The target was the vitamin B12 import ATP-binding protein BtuD, from Bacillota.

Target sequence: MGVQFQEANYQDKITVAELCRVTQSLYQTPSDYEDLLKQFALWDKAKSQVSELSGGQKQSLFIVLALIPNPEAVFLDELTTGLDARARRDVWKYLSDLKAKGLTILLTSHFMDEVEALCDKIMILKSGKSIFYGTVREAIEASPYKKFEDTYLWYTDEEGKENESI

Starting minibinder sequence: GGAKIFAVIPASKGKYEPVKMPDIEEVFEKVKDMSASEVVDYLFELVLENLEQFKDGADVIEFIAYLFPYLQYYVTYVRKQ

Modelled complex:
């Protein structure tokens, strides 16, 4: 399962390698966690405690853990929230590279620049209801605006699409 | 088709309420010949079909988080690649 591993039964002293090995033990044909840690620039942190990682390193580790089952698709919940701009861009590159290698990714995000930069298909919600499903380009074309951030605000405004163009 | 990145963009946060989940065996029958990206498209169609039960984005995320592991397992291990 490529679900992000959030709640751990481990003491806050667990190392990166220990967490990866425990995760790996849950599957018959897991990916090699050492190769994944190298791919995500975490191999030098393998013996470090998870609690000692930076926010960006922790998010990279969450991606690694999601990949251990060797999945064709993963779900990543608000992966870049709380990261500085450089760490966000590093995560964006990792996600783009994974897609290029054939991984389908479902993510949640409230950052419109991130969605516009990364995502092929989007669902925009207002008060828990879907109000758009399609591509970023299709969303923009259906709106009176040329920029996705303005389009998003238009879709989610209380007066919504009823106040088109003026 | 090919691999894709999909996003759900929640408008707000709210309290969870129990959401009704679809019959997982019916879901598997529908997705048996789909690619990973087509399965995610189908998952979004299920969200649309169940819109009336969701109060906020947290409900939608709970619905997705429940179904996604089953669909991922099916695509990864049951469907031949």
């Amino acid at each position: 399962m490529g679900v992000q591993f959030q709640e751990a039964n481990y003491q806050d002293k667990i190392t990166v390698a220990e967490l990866c090995r425990v995760t790996q033990s849950l599957y018959q044909t897991p990916s090699d966690y050492e190769d994944l840690l190298k791919q995500f620039a975490l191999w030098d942190k393998a013996k470090s405690q998870v609690s000692e990682l930076s926010g960006g390193q922790k998010q990279s580790l969450f991606i690694v853990l999601a990949l251990i089952p060797n999945p064709e698709a993963v779900f990543l919940d608000e992966l870049t929230t709380g990261l500085d701009a450089r760490a966000r861009r590093d995560v964006w590159k990792y996600l783009s590279d994974l897609k290029a290698k054939g991984l389908t990714i479902l993510l949640t995000s409230h950052f419109m620049d991130e969605v516009e930069a990364l995502c092929d298909k989007i669902m925009i919600l207002k008060s828990g209801k879907s109000i758009f499903y399609g591509t970023v380009r299709e969303a923009i074309e259906a709106s009176p605006y040329k920029k996705f951030e303005d389009t998003y605000l238009w879709y989610t405004d209380e007066e919504g699409k009823e106040n088109e163009s003026i | 088709g090919g691999a894709k990145i999909f996003a759900v963009i929640p408008a707000s946060k709210g309290k969870y309420e129990p959401v009704k989940m679809p019959d997982i065996e019916e879901v598997f029958e529908k997705v048996k010949d789909m690619s990973a990206s087509e399965v995610v498209d189908y998952l979004f169609e299920l969200v649309l079909e169940n819109l009336e039960q969701f109060k906020d984005g947290a409900d939608v995320i709970e619905f997705i988080a429940y179904l996604f592991p089953y669909l991922q397992y099916y695509v990864t291990y049951v469907r031949k690649q």

All structures and binding outcomes described here were predicted by computation, and none was measured.

## Step 1: Lys4 and Phe6

Mutating binder Lys4 to Glu and Phe6 to Met was predicted to be strongly deleterious, so the starting design remained the parent sequence. Both original residues lay in the binder's strand, pairing through the backbone with target Ile105 and Leu107. Lys4 also rested against target Asp120, and Phe6 against Thr104, Leu106 and Lys121. The variant could not be placed reliably. Charge repulsion from Asp120 or loss of the aromatic ring may have been responsible.

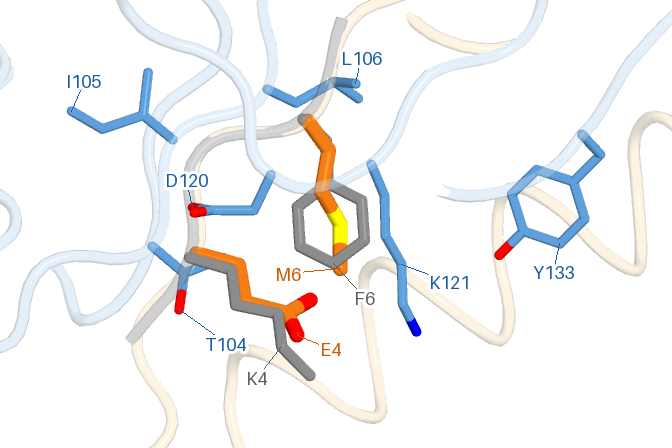
Lys4 to Glu and Phe6 to Met near target Ile105, Leu106, Asp120 and Lys121, with old side chains gray, new ones orange and target residues blue. Dashes in these pictures mark polar contacts in a single prediction; the text follows the consensus of the predictions, so the two can differ.

## Step 2: Lys55 and Val60

Lys55 to Gln with Val60 to Trp scored far below the parent sequence and was dropped. Binder Lys55, in a loop, had only grazed target Ser127 and Gly128, while Val60 in helix 3 sat against target Leu125. No dependable binding mode emerged. Tryptophan may have been too bulky for the valine's place, but it was not tested alone.

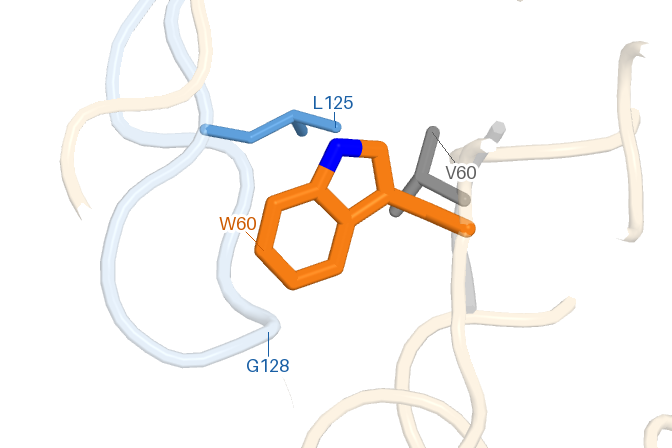
Val60 to Trp beside target Leu125 and Gly128.

## Step 3: Lys55

The calculation disfavored Lys55 to Leu, and lysine stayed. Either side chain at this binder position made only glancing contact with target Ser127 and Gly128, so the contacts did not explain the decline.

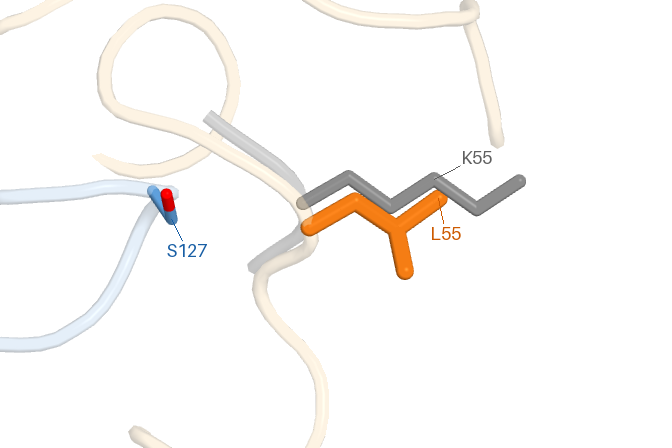
Lys55 to Leu near target Ser127.

## Step 4: Lys4 and Ala7

Lys4 to Met together with Ala7 to Ile was heavily disfavored and was not kept. Binder Ala7 had tucked its methyl group against target Val115 and Cys119 while its backbone paired with Lys121 and Met123. The variant's position on the target was uncertain. A branched side chain could have crowded the strand pairing, although removing the Lys4 charge beside target Asp120 may also have mattered.

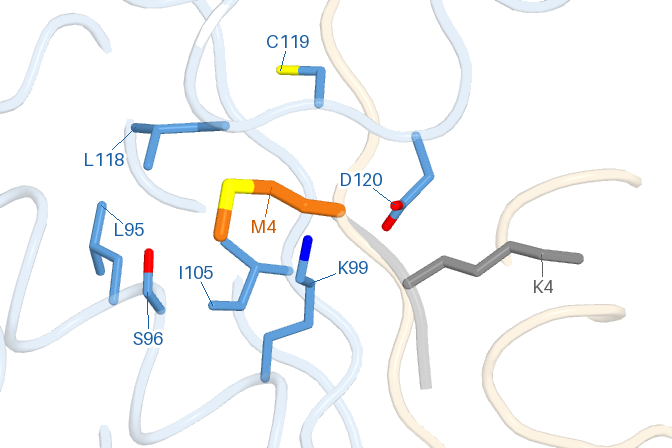
Lys4 to Met with target Lys99, Ile105 and Asp120.

## Step 5: Ala7 and Thr76

The pairing of Ala7 to Thr and Thr76 to Phe scored below the parent sequence and was set aside. Binder Thr7 lost alanine's packing and backbone hydrogen bonds, and neighboring Val8 lost its bond to target Ser109. In helix 3, Phe76 leaned on target Glu72, whereas threonine had bonded to that residue's backbone and touched Pro71. The loosened strand again suggested little room at position 7, though neither mutation was isolated.

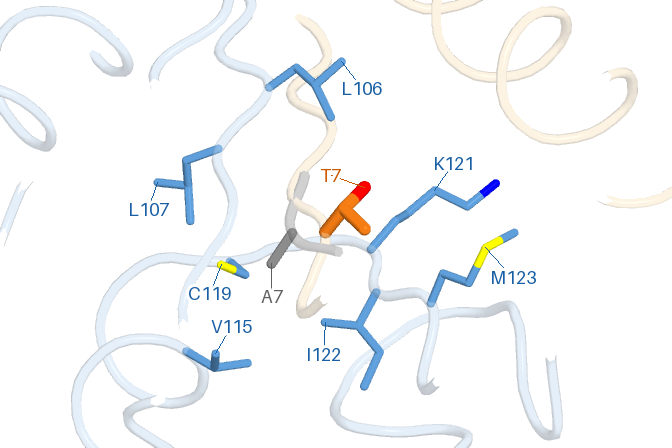
Ala7 to Thr among target Val115, Cys119, Lys121 and Met123.

## Step 6: Gly57

Gly57 to Asp was predicted to be strongly beneficial and entered the parent sequence. At the start of binder helix 3, glycine had scarcely reached target Leu125 and Gly128. Aspartate settled against Leu125 and Lys126 and hydrogen-bonded to the backbone of Lys126, Ser127 and Gly128. A carboxylate suits the backbone NH groups of a turn, which probably explained the gain despite lost contact between binder Ile61 and target Thr108.

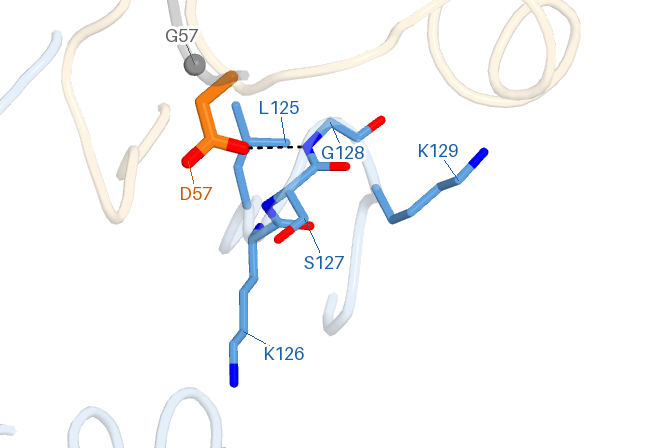
Gly57 to Asp beside target Leu125 through Lys129.

## Step 7: Val8

Val8 to Leu was predicted to be neutral, and valine was retained. This binder strand position kept its backbone pairing with target Leu107, and the longer side chain reached Thr108 and Met123 as well as Leu125. The site appeared to accept the extra bulk without rewarding it.

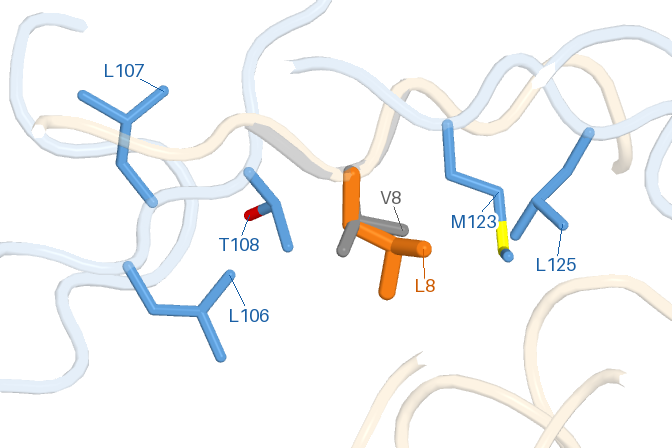
Val8 to Leu with target Leu107, Thr108, Met123 and Leu125.

## Step 8: Ala3

Changing Ala3 to Gly scored about level with the parent sequence, which stayed as it was. The binder loop gave up packing against target Gly102 and Leu103, but backbone hydrogen bonds formed from Gly3 to target Lys99 and from Lys4 to target Leu103. These changes may have offset each other.

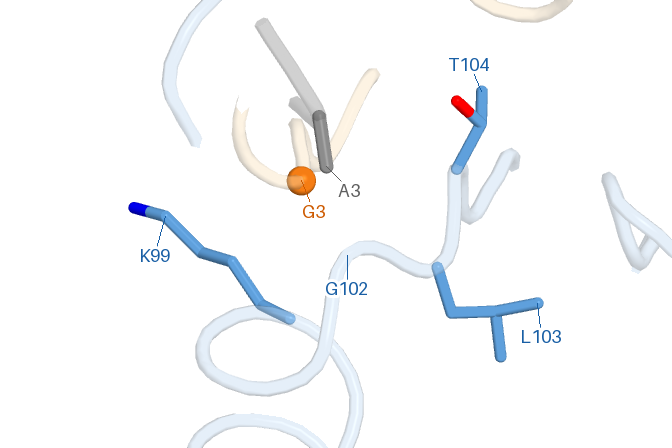
Ala3 to Gly near target Lys99, Gly102 and Leu103.

## Step 9: Glu52

The calculation was indifferent to Glu52 to Val, and it was not adopted. Glutamate in binder helix 2 had only brushed target Lys129, and valine made no consistent contact, as would be expected of a peripheral position.

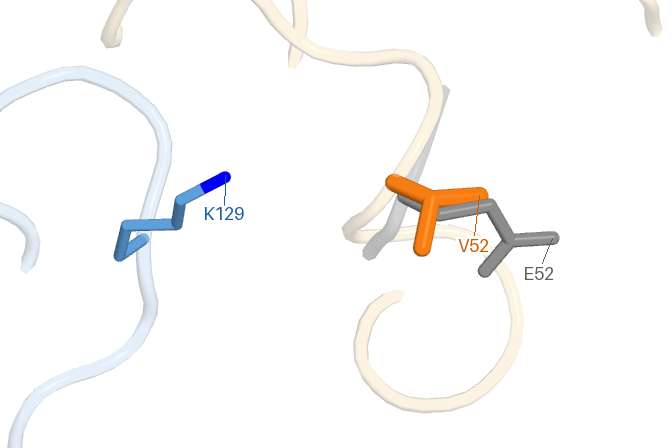
Glu52 to Val near target Lys129.

## Step 10: Leu51 and Asp56

Leu51 to Phe with Asp56 to Ser scored above the parent sequence, and both mutations were carried forward. Leu51 in binder helix 2 had touched target Lys129 and bonded to it through the backbone, whereas Phe51 only skimmed Gly128 in this model. Loop position 56 remained at the fringe of target Ser127 and Gly128. Elsewhere, binder Ala11 gained backbone pairing with target Leu125, and Asp57 lost its bond to target Lys126. These mixed changes did not clearly explain the gain or assign it to either mutation.

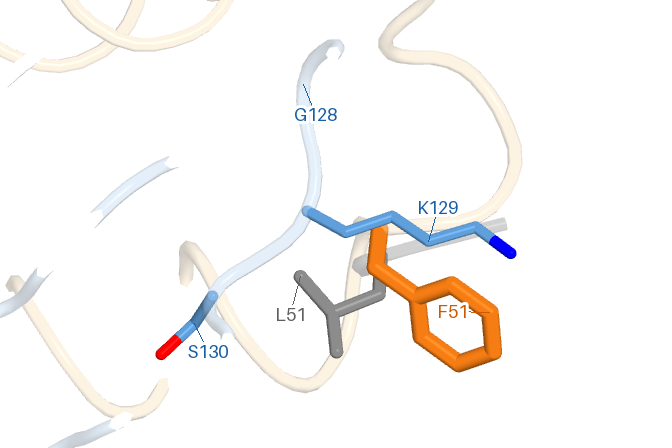
Leu51 to Phe beside target Gly128, Lys129 and Ser130.

## Step 11: Lys13 and Val75

Lys13 to Arg plus Val75 to Met was favored by the calculation, giving a new parent sequence. In a binder loop, Lys13 had formed a salt bridge with target Glu78. Arginine bridged both Asp77 and Glu78 and hydrogen-bonded to Thr108. In helix 3, Met75 largely lost valine's contact with target Glu72, while binder Thr76 and Tyr77 lost their bonds to the target backbone. The broad guanidinium group meeting adjacent acids was a plausible source of the gain, but was not tested separately.

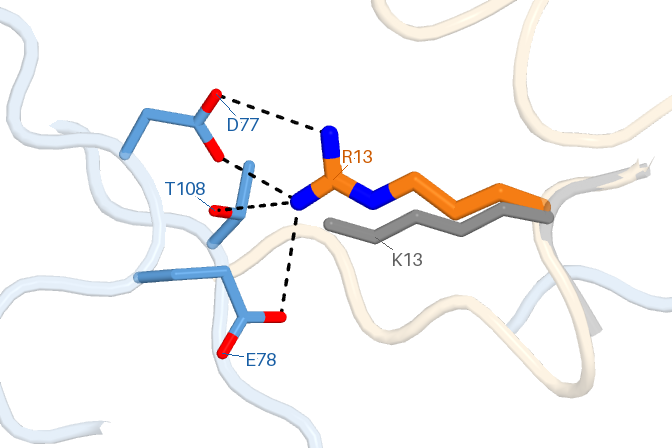
Lys13 to Arg with target Asp77, Glu78 and Thr108.

## Step 12: Lys4 and Ala36

Combining Lys4 to Arg and Ala36 to Tyr was predicted to be deleterious, and neither was kept. Binder Arg4 preserved lysine's contacts but brought its positive charge close to target Lys121. Tyr36 in helix 2 lay against target Glu72 as alanine had, while the salt bridge from binder Arg79 to Glu72 disappeared. Repulsion, the lost bridge or both could have accounted for the decline.

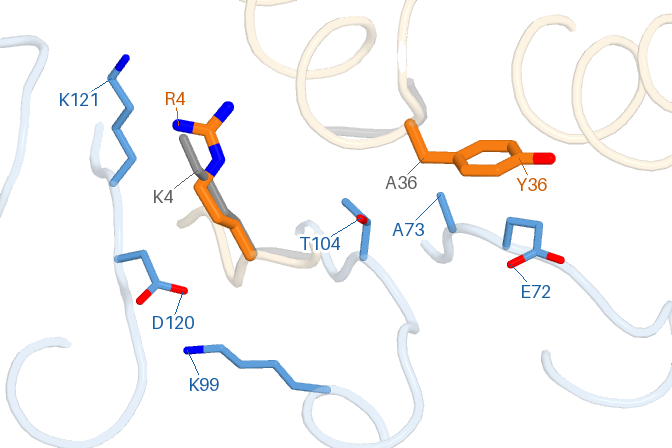
Lys4 to Arg and Ala36 to Tyr with target Glu72, Asp120 and Lys121.

## Step 13: Ile5

Ile5 to Met came out neutral in the calculation, leaving isoleucine in place. Methionine maintained this binder strand position's backbone bonds and its packing with target Lys99, Ile105, Leu107, Leu118 and Cys119, and also reached Leu95. The largely hydrophobic pocket seemed to suit either residue.

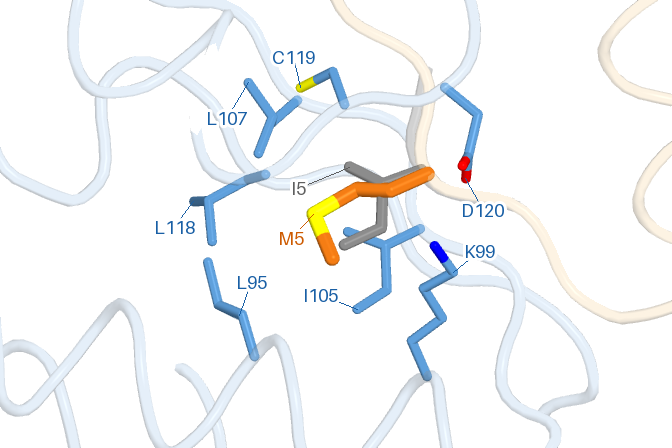
Ile5 to Met among target Leu95, Ile105, Leu107 and Leu118.

## Step 14: Val8 and Leu48

Val8 to Leu, this time with Leu48 to Ile, scored on a par with the parent sequence and was not taken forward. Binder Leu8 again added contact with target Thr108 and Met123, and position 48 in helix 2 still met Met123. Binder Ala7 gained packing with target Val115 and Pro10 bonded to target Tyr152, but Ile64 parted from target Phe75. Broader contact again brought no predicted advantage.

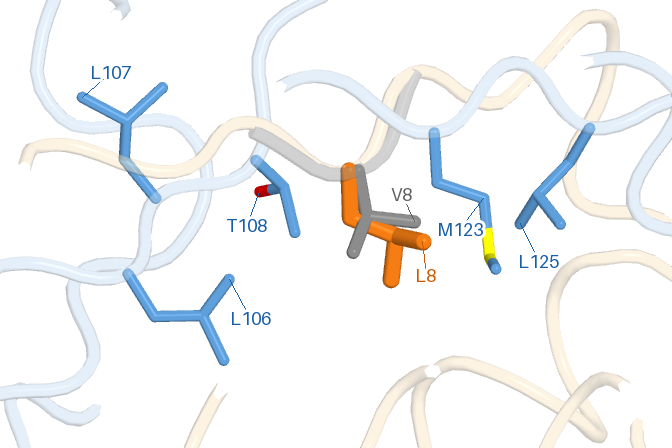
Val8 to Leu near target Thr108, Met123 and Leu125.

## Step 15: Phe51

Phe51 to Gln was predicted to be neutral, so phenylalanine remained. In the model of the current parent sequence, binder Phe51 rested against target Lys129 and bonded to it through the backbone. Glutamine did the same and added a hydrogen bond to the backbone of target Ser130, suggesting that an aromatic ring was not required here.

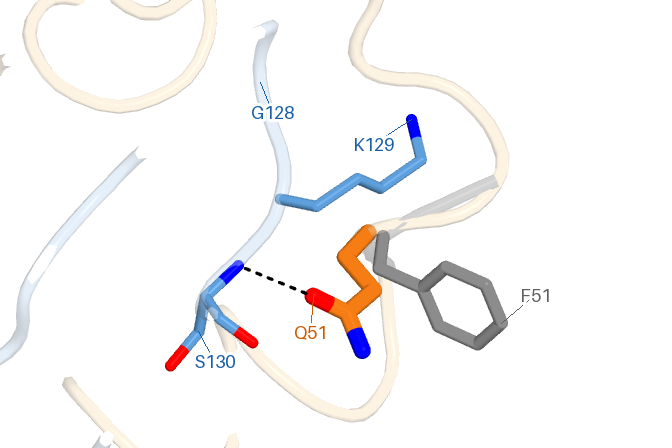
Phe51 to Gln beside target Gly128, Lys129 and Ser130.

## The resulting design and the target's preferences

The best design scored far above the start and carried Gly57 to Asp, Leu51 to Phe, Asp56 to Ser, Lys13 to Arg and Val75 to Met.

Final sequence: GGAKIFAVIPASRGKYEPVKMPDIEEVFEKVKDMSASEVVDYLFELVLENFEQFKSDADVIEFIAYLFPYLQYYMTYVRKQ

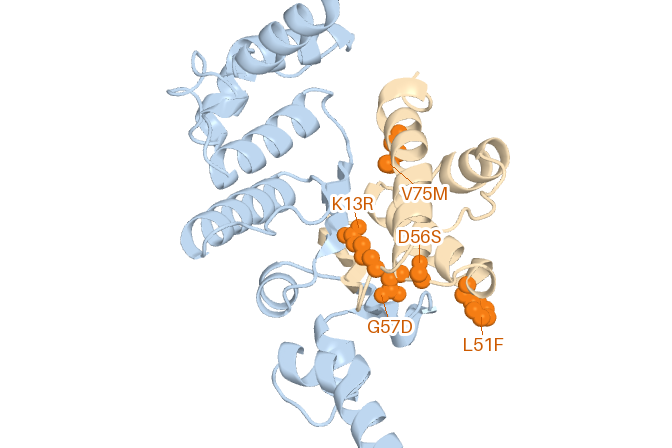
The whole final complex, with the target pale blue, the binder pale orange and side chains that differ from the start shown as orange spheres.

The predictions favored a binder strand, residues 4 to 9, paired with target Ile105 to Ser109 on one side and Lys121 to Leu125 on the other. It carried Lys at 4, Ile or Met at 5, Phe at 6, a small Ala at 7, Val or Leu at 8, and Ile at 9 in a hydrophobic patch. Binder Phe44 and Phe68 added helical packing, and Asp41 and Arg79 formed salt bridges with target Lys121 and Glu72, respectively, though these positions and Ile9 were never varied.

The clearest predicted preference was for Asp at binder position 57, facing the backbone of the target's Lys126 to Gly128 turn. Arg at 13, facing target Asp77 and Glu78, had support as part of a pair, while positions 3, 51 and 52 tolerated change. The calculation disfavored Leu at 55 and every combination that replaced Lys4 or Phe6 or enlarged Ala7, Ala36, Val60 or Thr76. Overall, it favored preserving the strand's close fit and matching the target's nearby polar groups over simply adding hydrophobic bulk.